Recognition of a helical surface on uroporphyrin-III C-methyltransferase

A protein surface that mixes aromatic, aliphatic and charged side chains poses a double problem: a binder must cover the nonpolar groups closely without stranding polar ones away from water. Here the site is formed by helices and adjoining loops of bacterial uroporphyrin-III C-methyltransferase, and its partner is a three-helix minibinder of 64 residues.

Target sequence: MNQELANNRIHNKIAICRVYEIPTYKEGIWVLVDRLWPRGIKKDDLIIDLWLKEIAPSTSLRKWFNHDPAKWFDFAQRYMKELQGKQALIESILEKANHSPITLLYAAKDTQHNHALVLQAVLQSWPKFPKFNG

Starting binder sequence: DSEAYLELFQIFGYLKEMEENEEISEETRREVKEALEFLRELAKKYPGEEFQKIVRKKLAKFLQ

In silico complex, binder last:
Amino acid sequence: MNQELANNRIHNKIAICRVYEIPTYKEGIWVLVDRLWPRGIKKDDLIIDLWLKEIAPSTSLRKWFNHDPAKWFDFAQRYMKELQGKQALIESILEKANHSPITLLYAAKDTQHNHALVLQAVLQSWPKFPKFNG
Amino acid sequence: DSEAYLELFQIFGYLKEMEENEEISEETRREVKEALEFLRELAKKYPGEEFQKIVRKKLAKFLQ
């Protein structure tokens, strides 16, 4: 029962993927990490294992960021602070994956400055989580 | 690459903590502010591994 958990050698591969550029081959679990359902995608056309909208950045943080690359590191800092209060949600993703690969799905147009990148980094380092003066 | 981003987020977080520390010298605070601004400007152009190399070189005095 606990052999795979006791071995602890299986590493979750954490990937991110824009929902509009979905690969043809699904590996592991797909987790949508946006607060809103992606525009232009019918729910029957996107097969996901979990829609975890509560892990997305707060509305105020998203509006303040407004996809501005100059705010990227400040955004990442503030989003990581929000994630410090969401340990249970983070652990639910890891538990559902059960050491299978994880793909975080997002809709944002900017593939280099988005919240999925921050969440990917947090999951990759879990349970080690940077603490910041706050 | 998530490893590169995590390191950059940690560097930025460390610098933000230094900026808010009232016990550092004014000169150190100025240098920290300049480093933070450097990171913000660089983020506009090339996040990722290339960014990480530039940051390590430019901010070496804040890293070991």

All structures and outcomes come from computational prediction, with nothing measured in a laboratory. At the start, binder helix 1 supplies most of the contacts, while helix 2 lies against the target stretch from Pro69 to Asp74. Each trial alters the current lead, initially the starting design, and is judged against it.

Trial 1. A43M lengthens a residue of binder helix 2 that rests against target Trp72 and Phe73 and makes a backbone hydrogen bond to His113. The replacement is predicted to impair binding and is set aside. The variant cannot be placed reliably on the target. A likely reason is that the close approach of the two backbones leaves room for a methyl group but not for methionine.

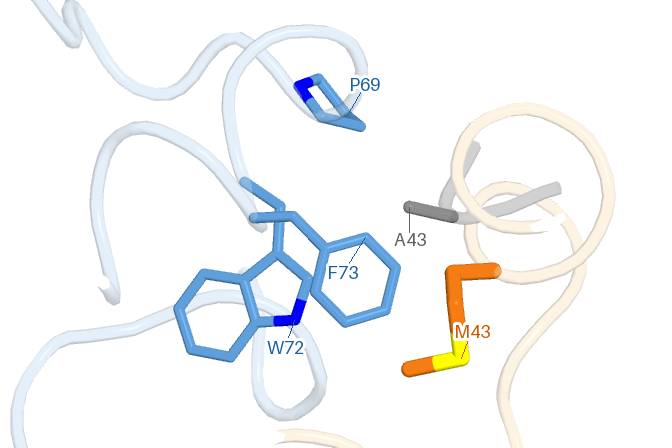
A43M beside target Pro69, Trp72 and Phe73, with the old side chain in gray, the new one in orange and target residues in blue. The close-ups each come from a single predicted structure, whose polar contacts are dashed; the description keeps to bonds found in a majority of the models.

Trial 2. L6M exchanges a branched side chain in binder helix 1, touching target Ala121, for a longer, unbranched one. The variant scores above the current lead and takes its place. Met6 keeps Ala121 and also reaches target Met80, Val122 and Pro130, which suggests that in this setting its flexibility lets it cover more nonpolar surface.

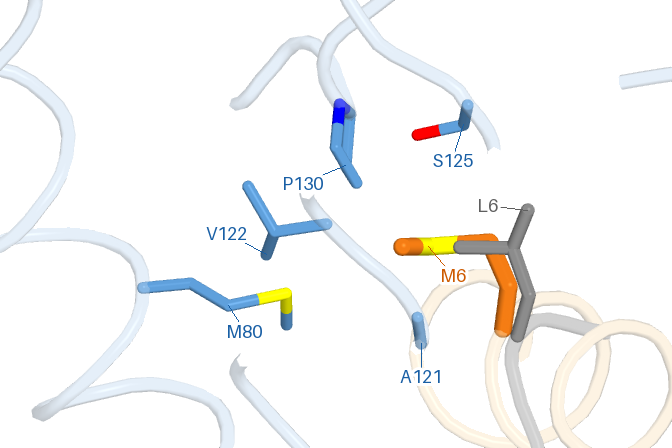
L6M with target Met80, Ala121, Val122 and Pro130.

Trial 3. Y5R replaces a tyrosine of binder helix 1 that leans on target Leu117. The change is predicted to improve binding and is carried forward. Arg5 still lies against Leu117, and it adds hydrogen bonds to that residue's backbone and to target Gln120. Arginine probably suits the spot because its hydrocarbon stem preserves packing while its guanidinium group reaches nearby acceptors.

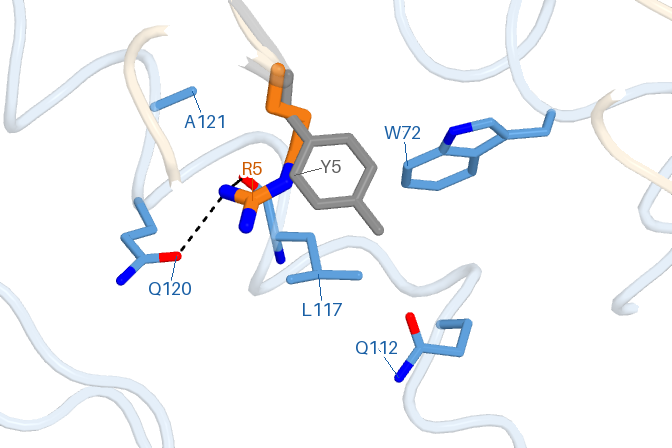
Y5R near target Trp72, Leu117 and Gln120.

Trial 4. F12N puts a small amide in binder helix 1 where a phenyl ring spans target Phe73, Asp74 and Gln77. It is predicted to diminish binding greatly, and Phe12 stays. Asn12 touches Phe73 and hydrogen-bonds to Gln77, and binder Lys16 gains a salt bridge with Asp74, but binder Phe9 loses its backbone hydrogen bond to Gln77. The new polar contacts, which must compete with water, apparently cannot repay the loss of the ring.

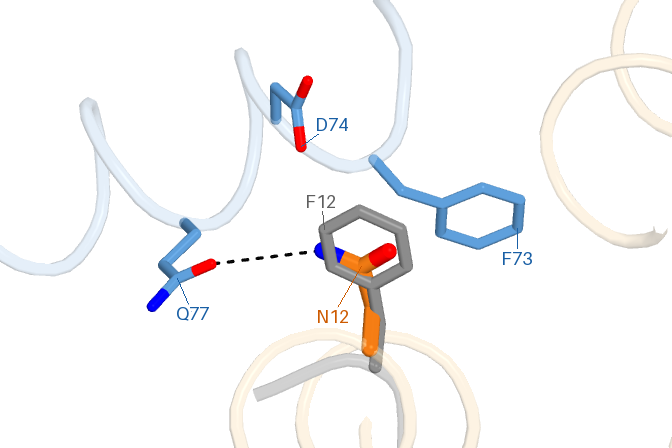
F12N with target Phe73, Asp74 and Gln77.

Trial 5. S2Q and M6F are made together in binder helix 1. Ser2 touches target Gln120, Ala121 and Gln124, while Met6 meets Met80, Ala121, Val122 and Pro130. The pair scores below the current lead and is dropped. Gln2 retains only Gln120 and Phe6 only Ala121; binder Phe9 gains Ala121, but Arg5 loses its bond to the target backbone. The bulkier side chains may seat the helix less well, though neither can be blamed separately.

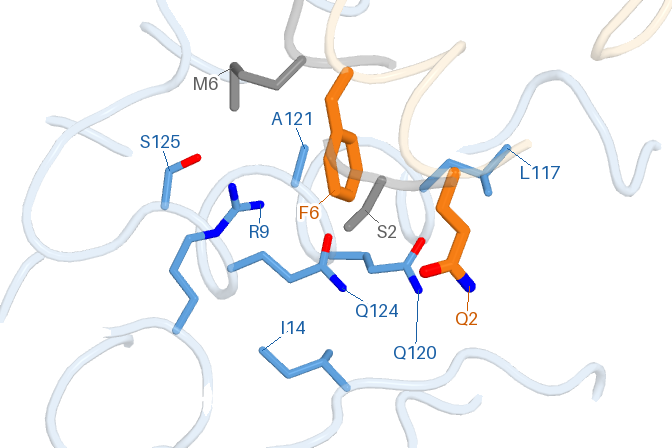
S2Q and M6F near target Leu117, Gln120, Ala121 and Gln124.

Trial 6. Q10M swaps an amide for a thioether at a position in binder helix 1 that contacts target Pro130. The replacement is predicted to be neutral, and Gln10 is retained. Met10 meets the same proline, so the contact seems to need only the hydrocarbon portion that both side chains offer.

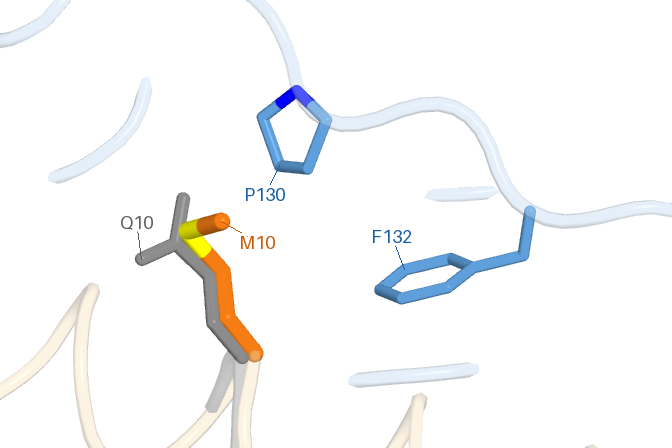
Q10M beside target Pro130 and Phe132.

Trial 7. G13M adds a side chain to binder helix 1 where glycine just grazes target Gln77 and Phe132. It is expected to hurt binding severely and is not adopted. No dependable model of the complex emerges. The sparse contacts of glycine may mark a tight clearance, in which a long side chain would push the helix away.

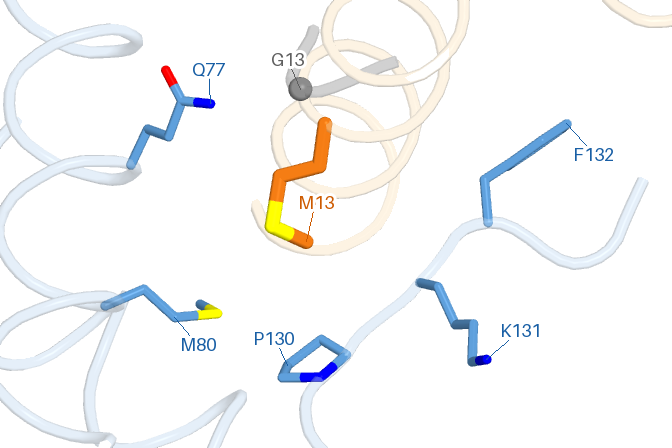
G13M among target Gln77, Met80, Pro130 and Phe132.

Trial 8. R5I and M6E alter neighbours in binder helix 1: the arginine bonded to target Leu117 and Gln120, and the methionine covering the patch around Ala121. The variant scores far below the current lead, which stands. Its position on the target is uncertain. Isoleucine cannot make arginine's side-chain hydrogen bonds, and glutamate brings charge to a nonpolar surface, so either or both could be responsible.

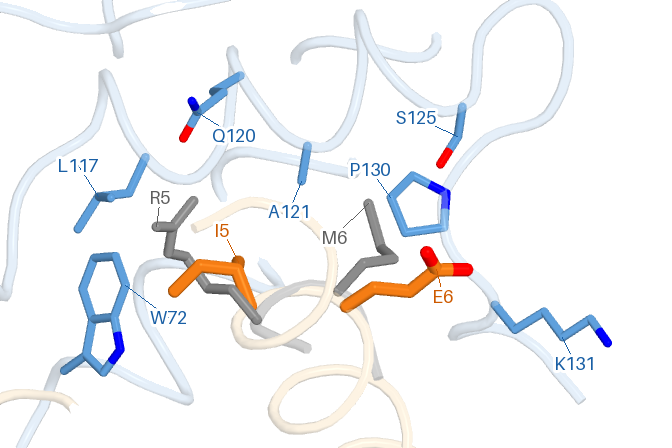
R5I and M6E near target Leu117, Gln120, Ala121 and Pro130.

Trial 9. G13V places a short, branched side chain on the binder glycine that skirts target Gln77 and Phe132. This is predicted to be strongly deleterious, and glycine remains. As with methionine, no trustworthy bound arrangement is found. That two such different shapes fare alike points to a lack of space.

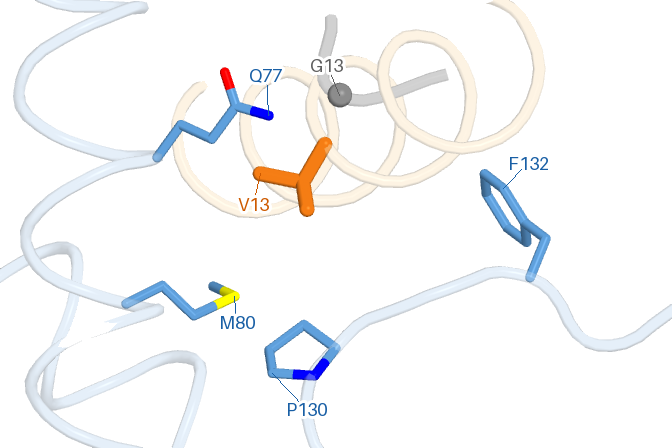
G13V with target Gln77, Met80, Pro130 and Phe132.

Trial 10. F9T removes a ring from binder helix 1 that nestles among target Trp72, Phe73, Ala76, Met80 and Val118; the residue also makes a backbone hydrogen bond to Gln77. The replacement is predicted to impair binding sharply and is rejected. New contacts cannot be assigned with confidence. Threonine is probably too short and too polar to fill this hydrophobic pocket between target helices.

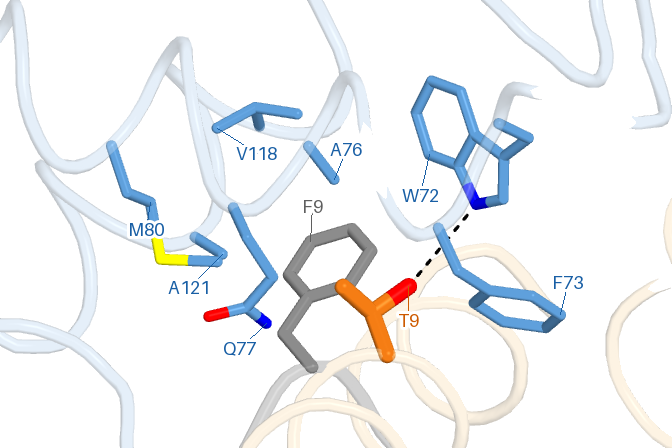
F9T among target Trp72, Phe73, Ala76, Met80 and Val118.

Trial 11. K44V in binder helix 2 is combined with G48P in helix 3. Lys44 lies against target Pro69 and Ala70, and Gly48 only brushes Gln112. The pair is predicted to boost binding, and both enter the current lead. Val44 keeps the lysine's partners, Pro48 settles against Gln112, and binder Glu17 picks up target Asn133. Valine may offer the same packing without a charge, and proline may add surface or stiffen the backbone, but this trial cannot divide the credit.

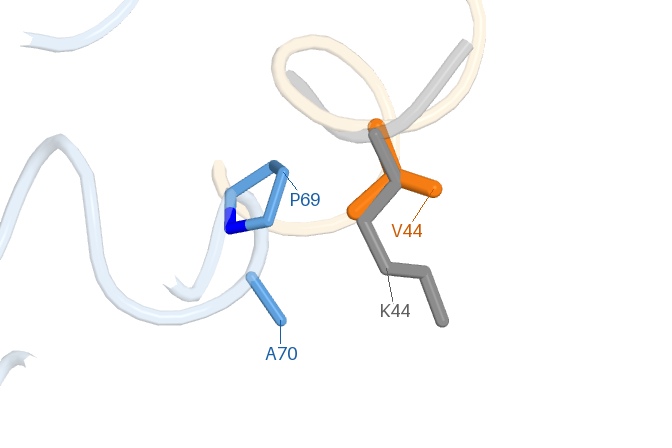
K44V beside target Pro69 and Ala70.

Trial 12. F9T and E17F take one ring from binder helix 1 and add another farther along. Phe9 occupies the pocket by target Trp72 and Phe73, and Glu17 touches Asn133. The combination is expected to hurt binding greatly, so neither is kept. The complex again has no reliable geometry. F9T alone has a similar effect in trial 10 and is the probable cause; a ring at position 17 does not rescue it.

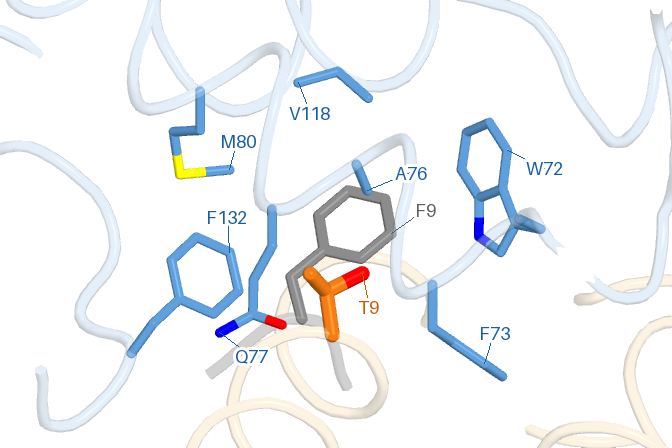
F9T with target Trp72, Phe73, Met80, Val118 and Phe132.

Trial 13. F9W enlarges the binder ring held by target Trp72, Phe73, Ala76, Met80 and Val118. The variant scores below the current lead and is discarded. Trp9 keeps these partners and adds Ala121, and binder Glu17 gains target Phe132. However, the backbone hydrogen bond to Gln77 disappears, as do the hydrogen bonds of binder Arg5 and the contact of Ser2 with target Gln120. The pocket seems to admit an indole only by shifting the binder helix.

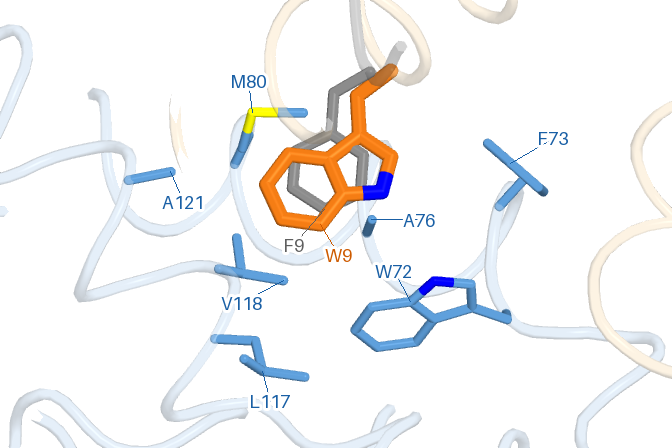
F9W among target Trp72, Phe73, Met80, Val118 and Ala121.

Trial 14. F9N substitutes an amide for the same binder ring, in the pocket lined by target Trp72, Phe73 and Met80. It is predicted to diminish binding drastically, and Phe9 is retained. The variant finds no convincing placement. Asparagine would presumably leave a cavity and give up its water with few polar partners in return.

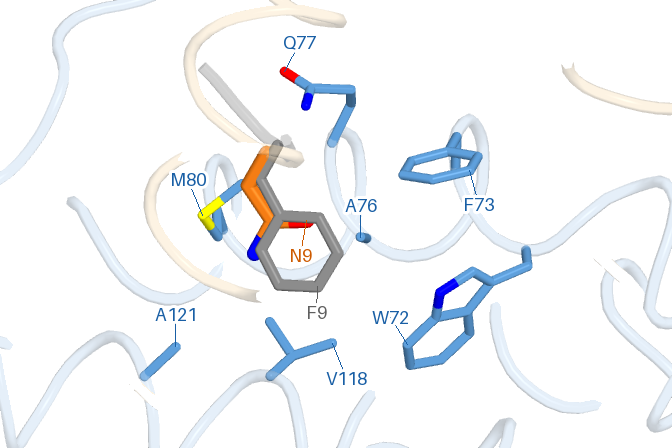
F9N laid onto the earlier design's pose, with target Trp72, Phe73, Met80 and Val118.

Trial 15. V44A trims the side chain of binder helix 2 that meets target Pro69 and Ala70. The variant scores about level with the current lead, which keeps valine. Ala44 touches only Ala70, while binder Glu17 gains target Phe132. The valine's contact with Pro69 therefore appears dispensable.

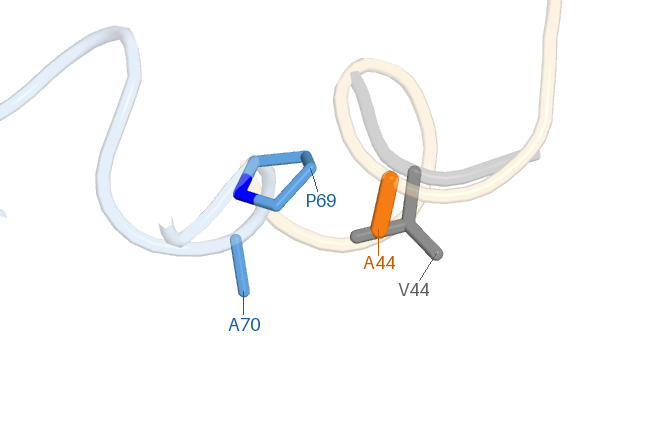
V44A beside target Pro69 and Ala70.

Trial 16. P48T replaces the proline of binder helix 3 that rests on target Gln112. The change is predicted to be neutral, and proline stays. Thr48 makes no persistent target contact, and binder Ser2 loses target Gln124. Since valine and proline can each be exchanged at little cost, their particular contacts do not readily explain the gain in trial 11.

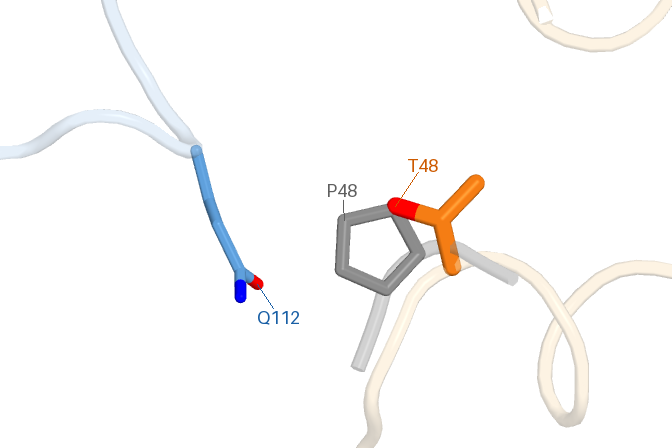
P48T beside target Gln112.

Trial 17. F51Q puts a polar amide in binder helix 3, in place of a ring that makes only glancing contact with target Phe73. The replacement is predicted to be strongly beneficial, and the variant becomes the current lead. Gln51 is just as marginal to Phe73, while binder Ser2 loses target Gln124 and Arg5 loses its bond to the Leu117 backbone. These contacts do not explain the gain; a change in how the binder's own helices fit together is one possibility.

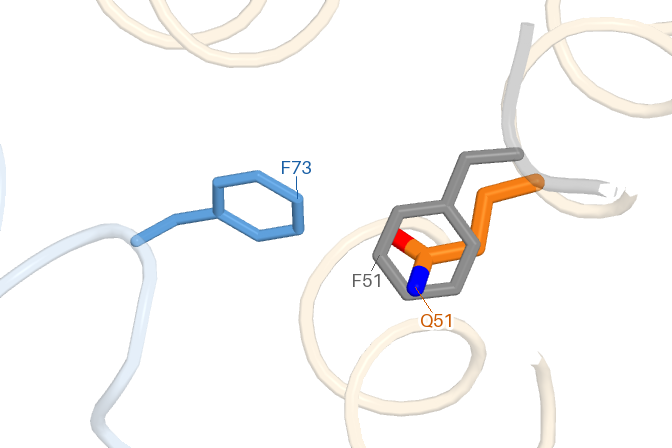
F51Q near target Phe73.

Trial 18. M6L restores leucine in binder helix 1, where methionine now touches target Ala121 and Pro130. Binding is predicted to be essentially unchanged, and Met6 is kept. Leu6 has the same partners. Methionine's advantage in trial 2 may depend on reaching target Met80 and Val122, which it no longer does in this background.

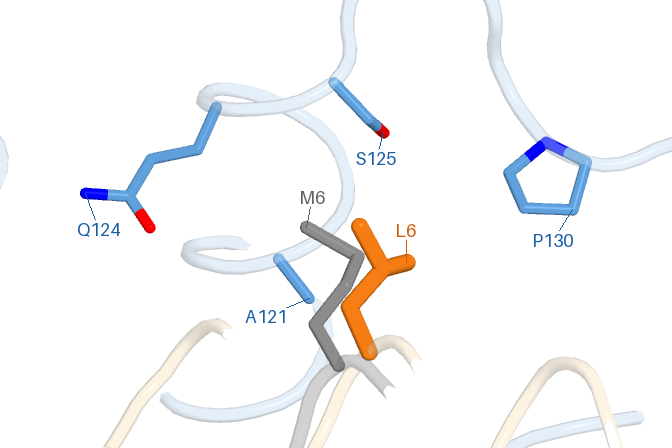
M6L with target Ala121, Gln124, Ser125 and Pro130.

The best design overall is that of trial 17, carrying Y5R, L6M, K44V, G48P and F51Q. It scores far above the start, and its interface is modelled with confidence.

Final binder sequence: DSEARMELFQIFGYLKEMEENEEISEETRREVKEALEFLRELAVKYPPEEQQKIVRKKLAKFLQ

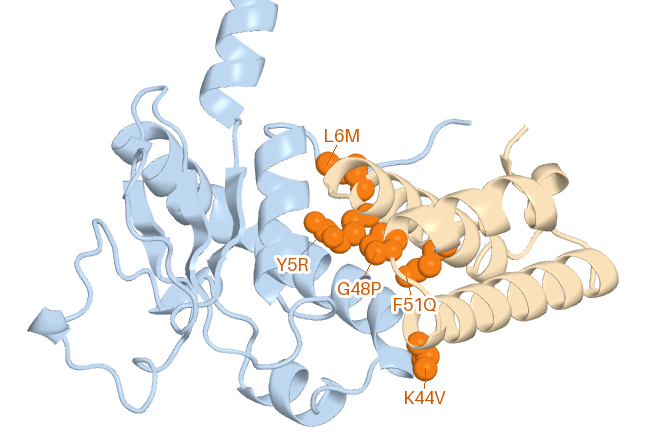
The final complex, with the target in pale blue, the binder in pale orange and side chains that differ from the start as orange spheres.

The predictions favor a binder whose first helix presents two phenyl rings: Phe9 in the pocket formed by target Trp72, Phe73, Ala76, Met80 and Val118, and Phe12 across Phe73, Asp74 and Gln77. Nearby they prefer arginine to tyrosine at binder position 5, although its hydrogen bonds do not persist in the final model, and they accept methionine or leucine at position 6. Binder Leu8 and Leu39 also cover target Phe73, and Arg40 forms a salt bridge with target Asp74, though no trial tests them.

Around this core, the predictions favor keeping binder Gly13 and Ala43 small, and glutamine over phenylalanine at position 51. Positions 10, 44 and 48 tolerate some variation. The changes to avoid are added bulk at 13 or 43, small polar side chains at 9 or 12, and a larger ring at 9. An aromatic or acidic residue at 6 is also suspect, on the weaker evidence of paired replacements.